How can a small protein hold a surface that combines the exposed edge of a β-strand, helices bearing both greasy and charged side chains, and a stretch rich in histidine? Backbone groups need hydrogen-bond partners, hydrocarbon prefers shelter from water, and charges resist burial. That is the problem posed by our target, a BolA family transcriptional regulator from Anaplasmataceae.

The target sequence: MNITQEIEKKINDAINVHHISVIDESGDHAGHHFVSQSATSHIKLIVVSDDFSNMTSLARHKLIYKILEEEIKLIHAISLNLYTQDEYRLNK

The starting minibinder, 91 residues long: NIRDDFEPILIMPYRLPPSLIPGEDRDYRFLVILKRNKKGESYLFFELIDGDRYILVGIVRIPSFEEISDEAFLRMARRAARRAREVLARQ

Computed backbone of the complex, before any changes:
């Protein structure tokens, strides 16, 4: 199972997901980084869940970080875009 | 030194609405980057302007991501908003 599939599975197992998108933005641009980021990539994660409704943005990020702590170690950079359904509609 | 920069970078898009800023009537949209290494952890606040430019509006050393409180984070975000106004006013 690749890293993006594992992320999706772990999030779906942990919370009630209305929408999830795991986008591999691997653009480490291989010639620009000194040290190989050999097992890393740039991930944009979008999670829409009403389980976030009573949570601050920081609390949401801590929750997702905890759920994905093993996977995050394998990724150079991850963007966590975490919304309720209402917030997601407004952010469109 | 370069290997110390291999720690995962956490990128947090963050909206600071006017309801959370005394006397403000605009949203602030930040990209908040958690940078971690052996010497510590820092938040970098970038404000998104014109839909496609980011300007650095705050750097804050923190004791740890796991221990930072919501109240402390909100104070950092408010300072970043104030700094953003100052930077744009000079242009």
């Amino acid at each position: 199972m690749n890293i993006t599939q594992e992320i999706e599975k772990k999030i779906n197992d942990a919370i009630n997901v209305h929408h999830i998108s795991v986008i591999d933005e691997s653009g480490d641009h291989a010639g620009h980084h000194f040290v190989s980021q050999s097992a890393t990539s740039h991930i944009k994660l979008i999670v829409v869940s009403d389980d976030f409704s009573n949570m601050t943005s920081l609390a949401r990020h801590k929750l997702i970080y905890k759920i994905l702590e093993e996977e995050i170690k394998l990724i150079h950079a991850i963007s966590l875009n975490l919304y309720t359904q209402d917030e997601y509609r407004l952010n469109k | 030194n370069i290997r110390d920069d291999f720690e995962p970078i956490l990128i947090m898009p963050y909206r600071l609405p006017p309801s959370l800023i005394p006397g403000e009537d605009r949203d602030y949209r930040f990209l908040v980057i958690l940078k971690r290494n052996k010497k510590g952890e820092s938040y970098l606040f970038f404000e998104l302007i014109d839909g496609d430019r980011y300007i650095l509006v705050g750097i804050v050393r923190i004791p740890s991501f796991e221990e930072i409180s919501d109240e402390a984070f909100l104070r950092m975000a408010r300072r970043a908003a104030r700094r953003a106004r100052e930077v744009l006013a000079r242009q």

All the structures and binding effects we discuss are computed, not measured. Each candidate is compared with the template, meaning the best design so far.

## Position 47

What does E47D, in the binder's third strand, do to affinity for the target? It raises the predicted affinity. Aspartate keeps the negative charge on a shorter side chain, and neither residue makes steady contact with the target here.

The differences appear along the binder's first strand. P8 trades target I72 for H76 and A77, and binder M12 gains target S57. Binder I9 loses its backbone hydrogen bond to target H76 and its contact with A77. The binder may be seating itself differently, but these exchanges do not clearly explain the gain. E47D enters the template.

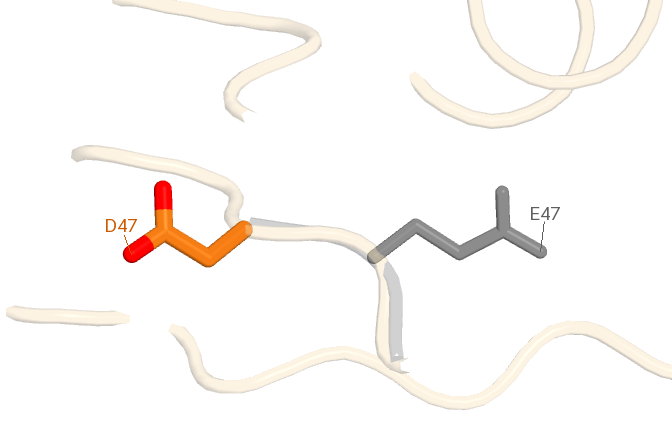
E47D, with the old binder laid onto the new pose, the old side chain gray and the new one orange; target residues, blue in these close-ups, are too distant to appear. The close-ups each come from a single predicted structure, whose polar contacts are dashed; the text counts only contacts that most of the models share.

## Position 70

Does D70E, in the binder's helix, make it stickier? Yes, the prediction is stickier. Aspartate already rests against target T56 and hydrogen-bonds to it. Glutamate does both and also reaches target L58, so its extra methylene probably adds nonpolar contact while keeping the polar partner. We carry D70E forward.

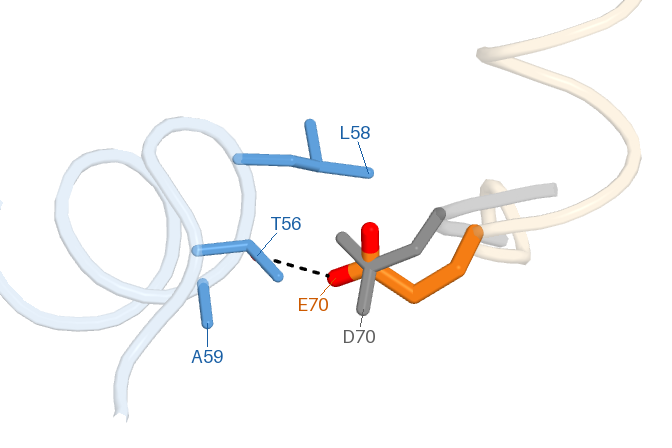
D70E beside target T56, L58 and A59.

## Position 54

Is binding impaired by Y54H, in the binder's fourth strand? No, predicted binding is preserved. On this template, neither tyrosine nor the smaller histidine ring steadily engages the target. Binder P8 loses touch with target H76 at no apparent cost, and the template keeps its tyrosine.

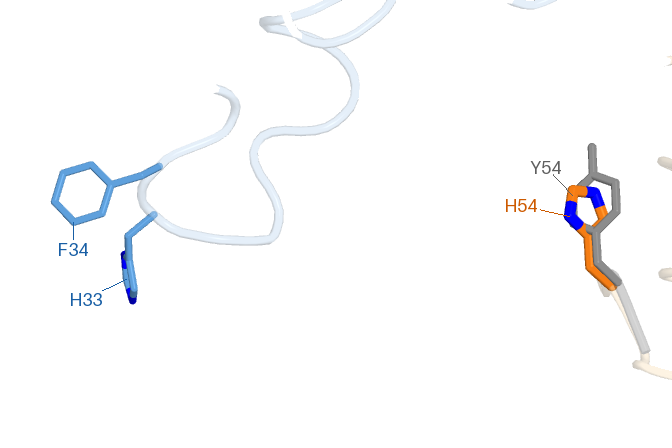
Y54H with target H33 and F34.

## Position 3

What does R3W, in the binder's opening loop, do to affinity? Nothing meaningful; computed affinity holds steady. Arginine only grazes target H33, and tryptophan finds no lasting partner. A large aromatic ring presumably offers little without a surface to lie against, and R3 stays.

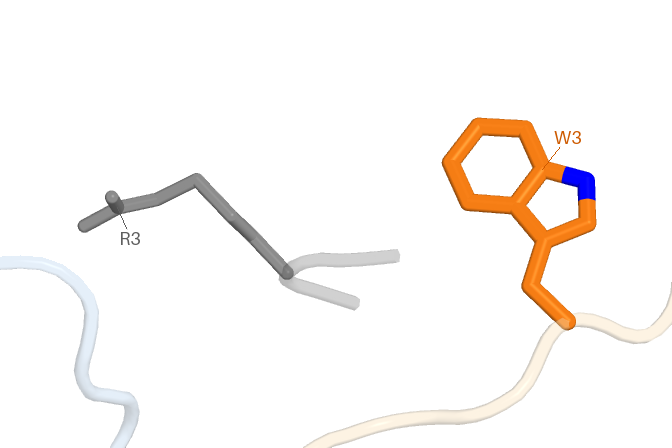
R3W, with the old binder laid onto the new pose and no target residue near enough to draw.

## Position 35

Does K35A, in the second strand, make the binder stickier? Yes, it is predicted to be stickier. Lysine has no steady target contact, whereas the little alanine sits against target F34. Binder R3 and F6 now meet that ring too, and binder P8 exchanges target H76 for S38.

How can a smaller residue give more contact? Plausibly, removing a long, charged side chain lets the phenyl ring settle into a nonpolar patch on the binder. K35A joins the template.

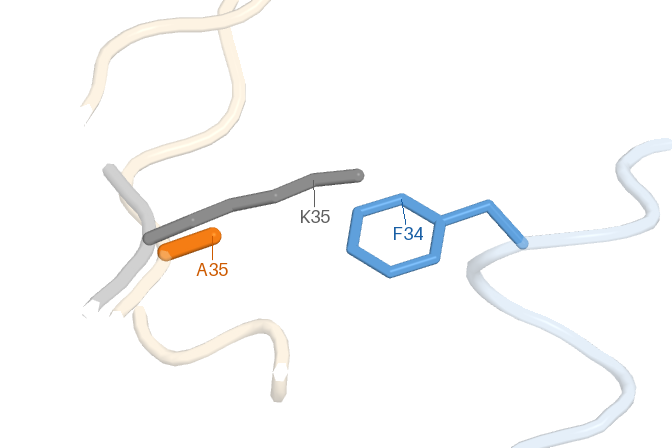
K35A next to target F34.

## Position 10

Is binding impaired by L10A, in the binder's first strand? Yes, modelled binding is impaired. Leucine nestles against target Y65 and L80, while alanine merely brushes target I78. A methyl group probably leaves unfilled the hydrophobic space between the target's helix and strand. We keep L10.

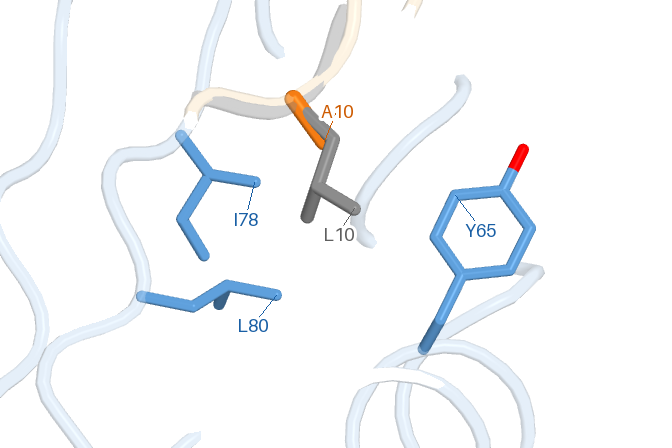
L10A among target Y65, I78 and L80.

## Position 82

What happens to affinity with R82A, in the binder's helix? It is predicted to hold steady. Neither residue has a stable contact with the target, so the lost positive charge seems to matter little. Elsewhere, binder D47 comes against target H32 without evident benefit. The template is unchanged.

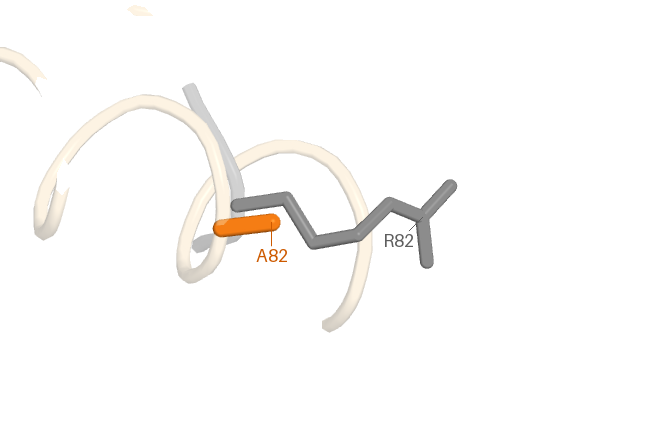
R82A, with no target residue close enough to show.

## Position 65

Does F65D, in the loop before the binder's helix, make it stickier? No, the prediction is far less sticky. Phenylalanine lies against target L58, H61, K62 and Y65, whose rings and hydrocarbon segments suit an aromatic partner.

With aspartate, the binder cannot be placed reliably, so we have no new contacts to read. The likely trouble is the loss of a broad nonpolar surface, compounded by the cost of taking a carboxylate out of water. Binder F65 stays.

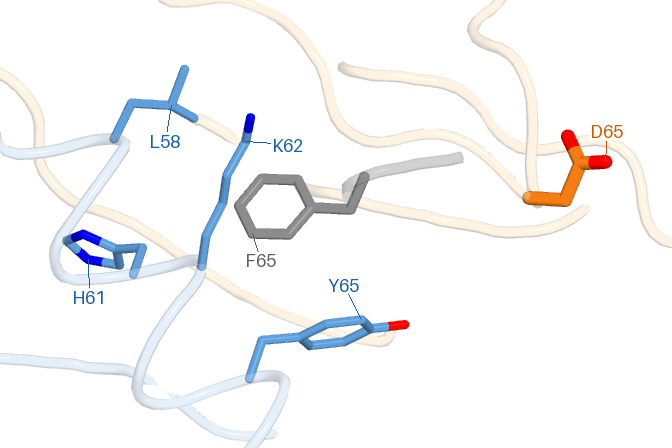
F65D, with the variant laid onto the template's pose, beside target L58, H61, K62 and Y65.

## Position 66

Does binding suffer with E66D, next along that loop? No, it is expected to be preserved. Glutamate touches target Y65, lies near the like charge of target E69, and makes a backbone hydrogen bond to target K62. Aspartate keeps only the hydrogen bond. Lost contact and relieved repulsion may cancel, or both may be minor. The mutation is left behind.

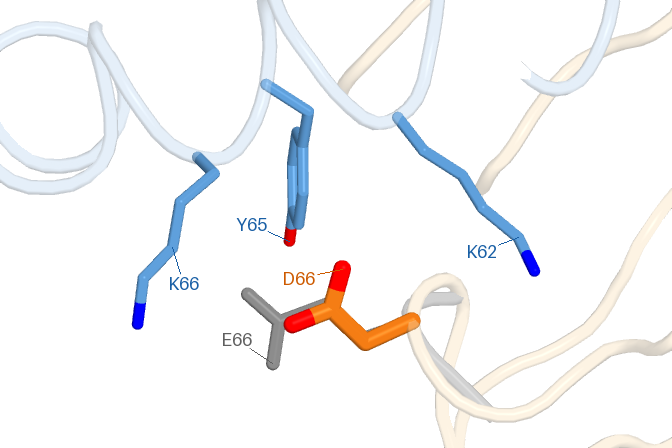
E66D with target K62, Y65 and K66.

## Position 27

What does D27Y, in another binder loop, do to affinity? Nothing meaningful in the prediction. Swapping a small acid for an aromatic ring is a big chemical change, but neither residue engages the target. The template retains D27.

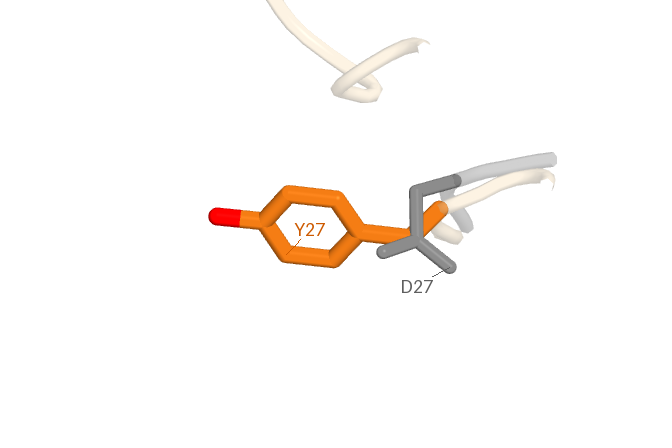
D27Y, with no target residue within drawing distance.

## Position 33

Is the binder stickier with I33D, in its second strand? No, it is computed to be less sticky. Isoleucine presses against target F34, and aspartate gives that up. Binder P8 also loses target S38, and binder I11 loses target V35. A charged group is probably a poor neighbor for the phenyl ring, and aspartate also favors strands less than isoleucine does. We keep binder I33.

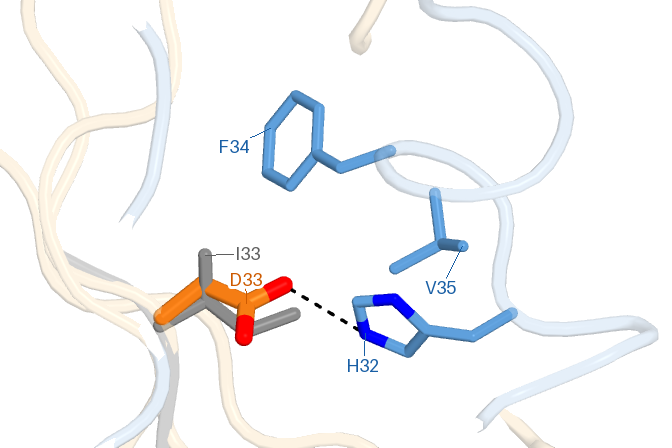
I33D near target H32, F34 and V35.

## A ring at position 66

Is binding impaired by the loop mutation E66Y? No, modelled binding is preserved. Tyrosine retains the backbone hydrogen bond to target K62 and the contact with target Y65, adds target K66, and removes the charge near target E69. Since glutamate, aspartate and tyrosine fare alike, their shared backbone bond may matter more than the side chain. Binder E66 remains.

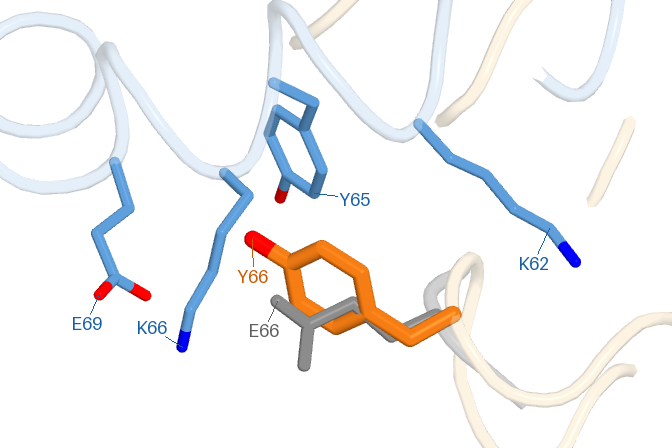
E66Y alongside target K62, Y65, K66 and E69.

## Position 11

How does I11L, in the binder's first strand, affect affinity? Predicted affinity holds steady. Both isomers touch target V35 and S79 and pair, backbone to backbone, with target I78 and L80. Leucine also reaches target H29, while binder Y54 loses its contact with target G31. The intact strand pairing may explain the tolerance. I11 stays in the template.

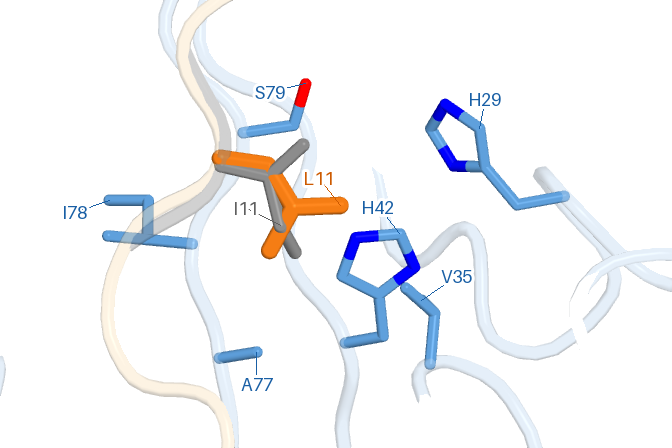
I11L with target H29, V35, H42, A77, I78 and S79.

## Position 6

Does F6L, earlier in that strand, make the binder stickier? No, it is predicted to be about equally sticky. Leucine leans on target F34 as phenylalanine does, and binder D47 picks up packing against target H32. An aromatic ring seems optional here, but with no gain we retain F6.

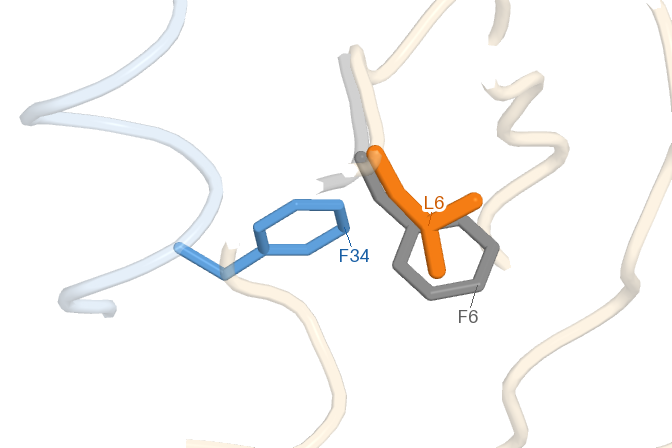
F6L beside target F34.

## Position 54 revisited

Is binding impaired by Y54H now that the template carries K35A? No, computed binding is preserved. In this template, tyrosine rests on target G31 and H32, whereas histidine touches and hydrogen-bonds to target H33. Meanwhile binder P8, I11 and A35 lose target S38, V35 and F34, respectively. The new bond may offset those losses, or they may be individually small. The template stands.

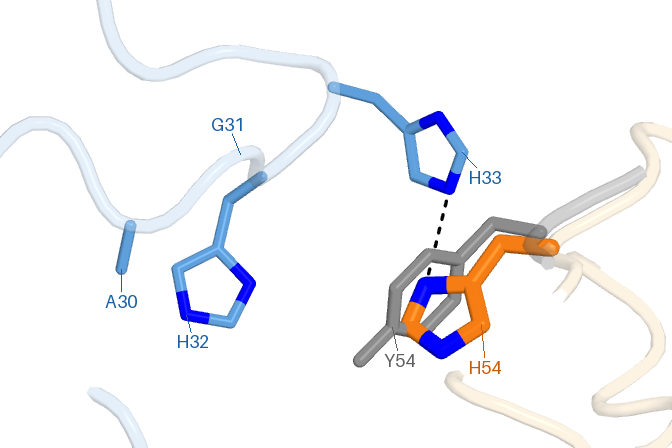
Y54H with target A30, G31, H32 and H33.

## Position 68

What does I68L, just before the binder's helix, do to affinity? Nothing appreciable is predicted. Both residues make a backbone hydrogen bond to target K62. Leucine, branching farther from the backbone, adds contact with target L58, and binder D47 settles against target H32. These additions apparently count for little, so I68 stays.

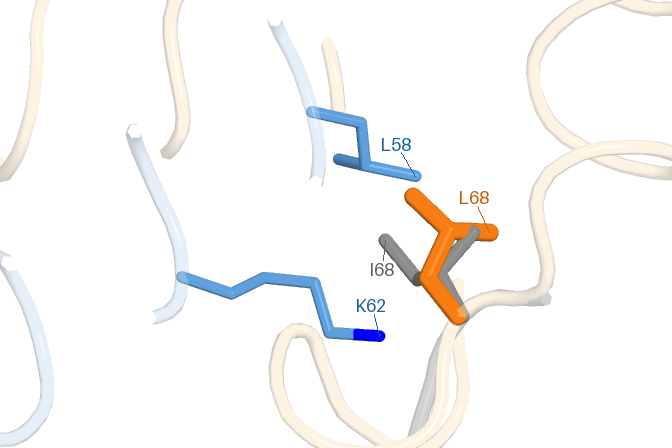
I68L near target L58 and K62.

## An amide at position 54

Does Y54N, in the fourth strand, make the binder stickier? No, it is about equally sticky as modelled. The small, polar asparagine gives up tyrosine's contacts with target G31 and H32. Binder P8 shifts from target S38 to H76, while binder F6 and I11 lose target F34 and V35, respectively. With tyrosine, histidine and asparagine all comparable, this position seems to contribute little. We keep Y54.

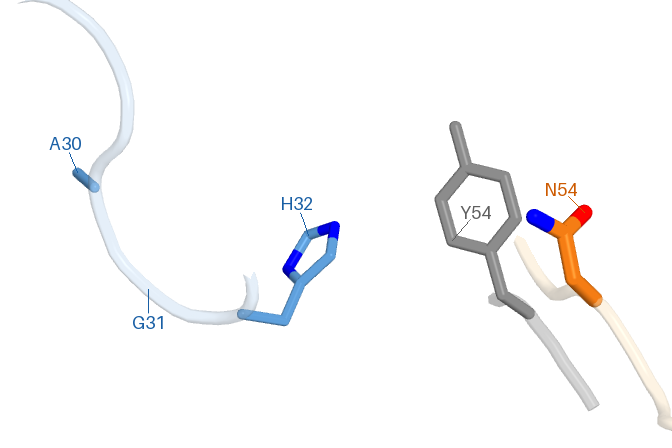
Y54N with target A30, G31 and H32.

## What the target wants

The best design carries E47D, D70E and K35A. It is predicted to bind far better than the start, and its interface is modelled with confidence.

Its sequence: NIRDDFEPILIMPYRLPPSLIPGEDRDYRFLVILARNKKGESYLFFDLIDGDRYILVGIVRIPSFEEISEEAFLRMARRAARRAREVLARQ

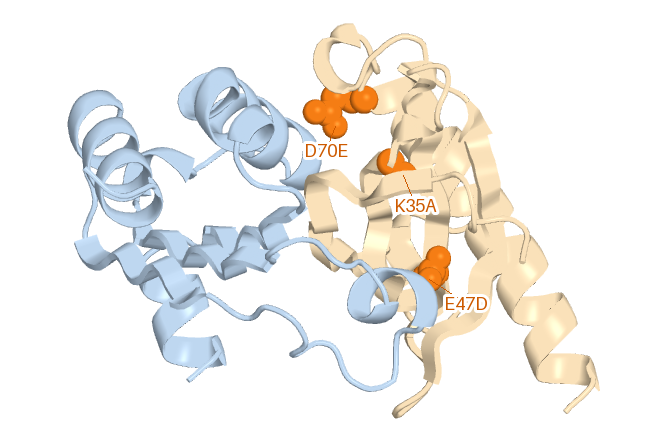
The whole final complex, with the target pale blue, the binder pale orange and the side chains that differ from the start as orange spheres.

The predictions favor a binder that pairs its first strand with the target's, through the backbones of binder I9 and I11, and flanks that pairing with nonpolar side chains. On one flank, they favor a substantial hydrophobe at binder position 10, against target Y65 and L80, and phenylalanine at binder position 65, against the target's helix. On the other, target F34 is best served by a hydrophobic residue at binder position 33 and a small, uncharged one at 35.

Among the binder's acids, length matters. Glutamate is preferred at 70, where it reaches target T56 and L58. Aspartate is preferred at 47 and hydrogen-bonds to target H32 in the final complex, though its advantage appears before that bond does.

Binder positions 3, 6, 11, 27, 54, 66, 68 and 82 tolerate the mutations tried, and an added contact alone does not promise better predicted binding. What the predictions disfavor is trimming binder L10 to alanine, or putting aspartate in place of binder I33 or, above all, F65.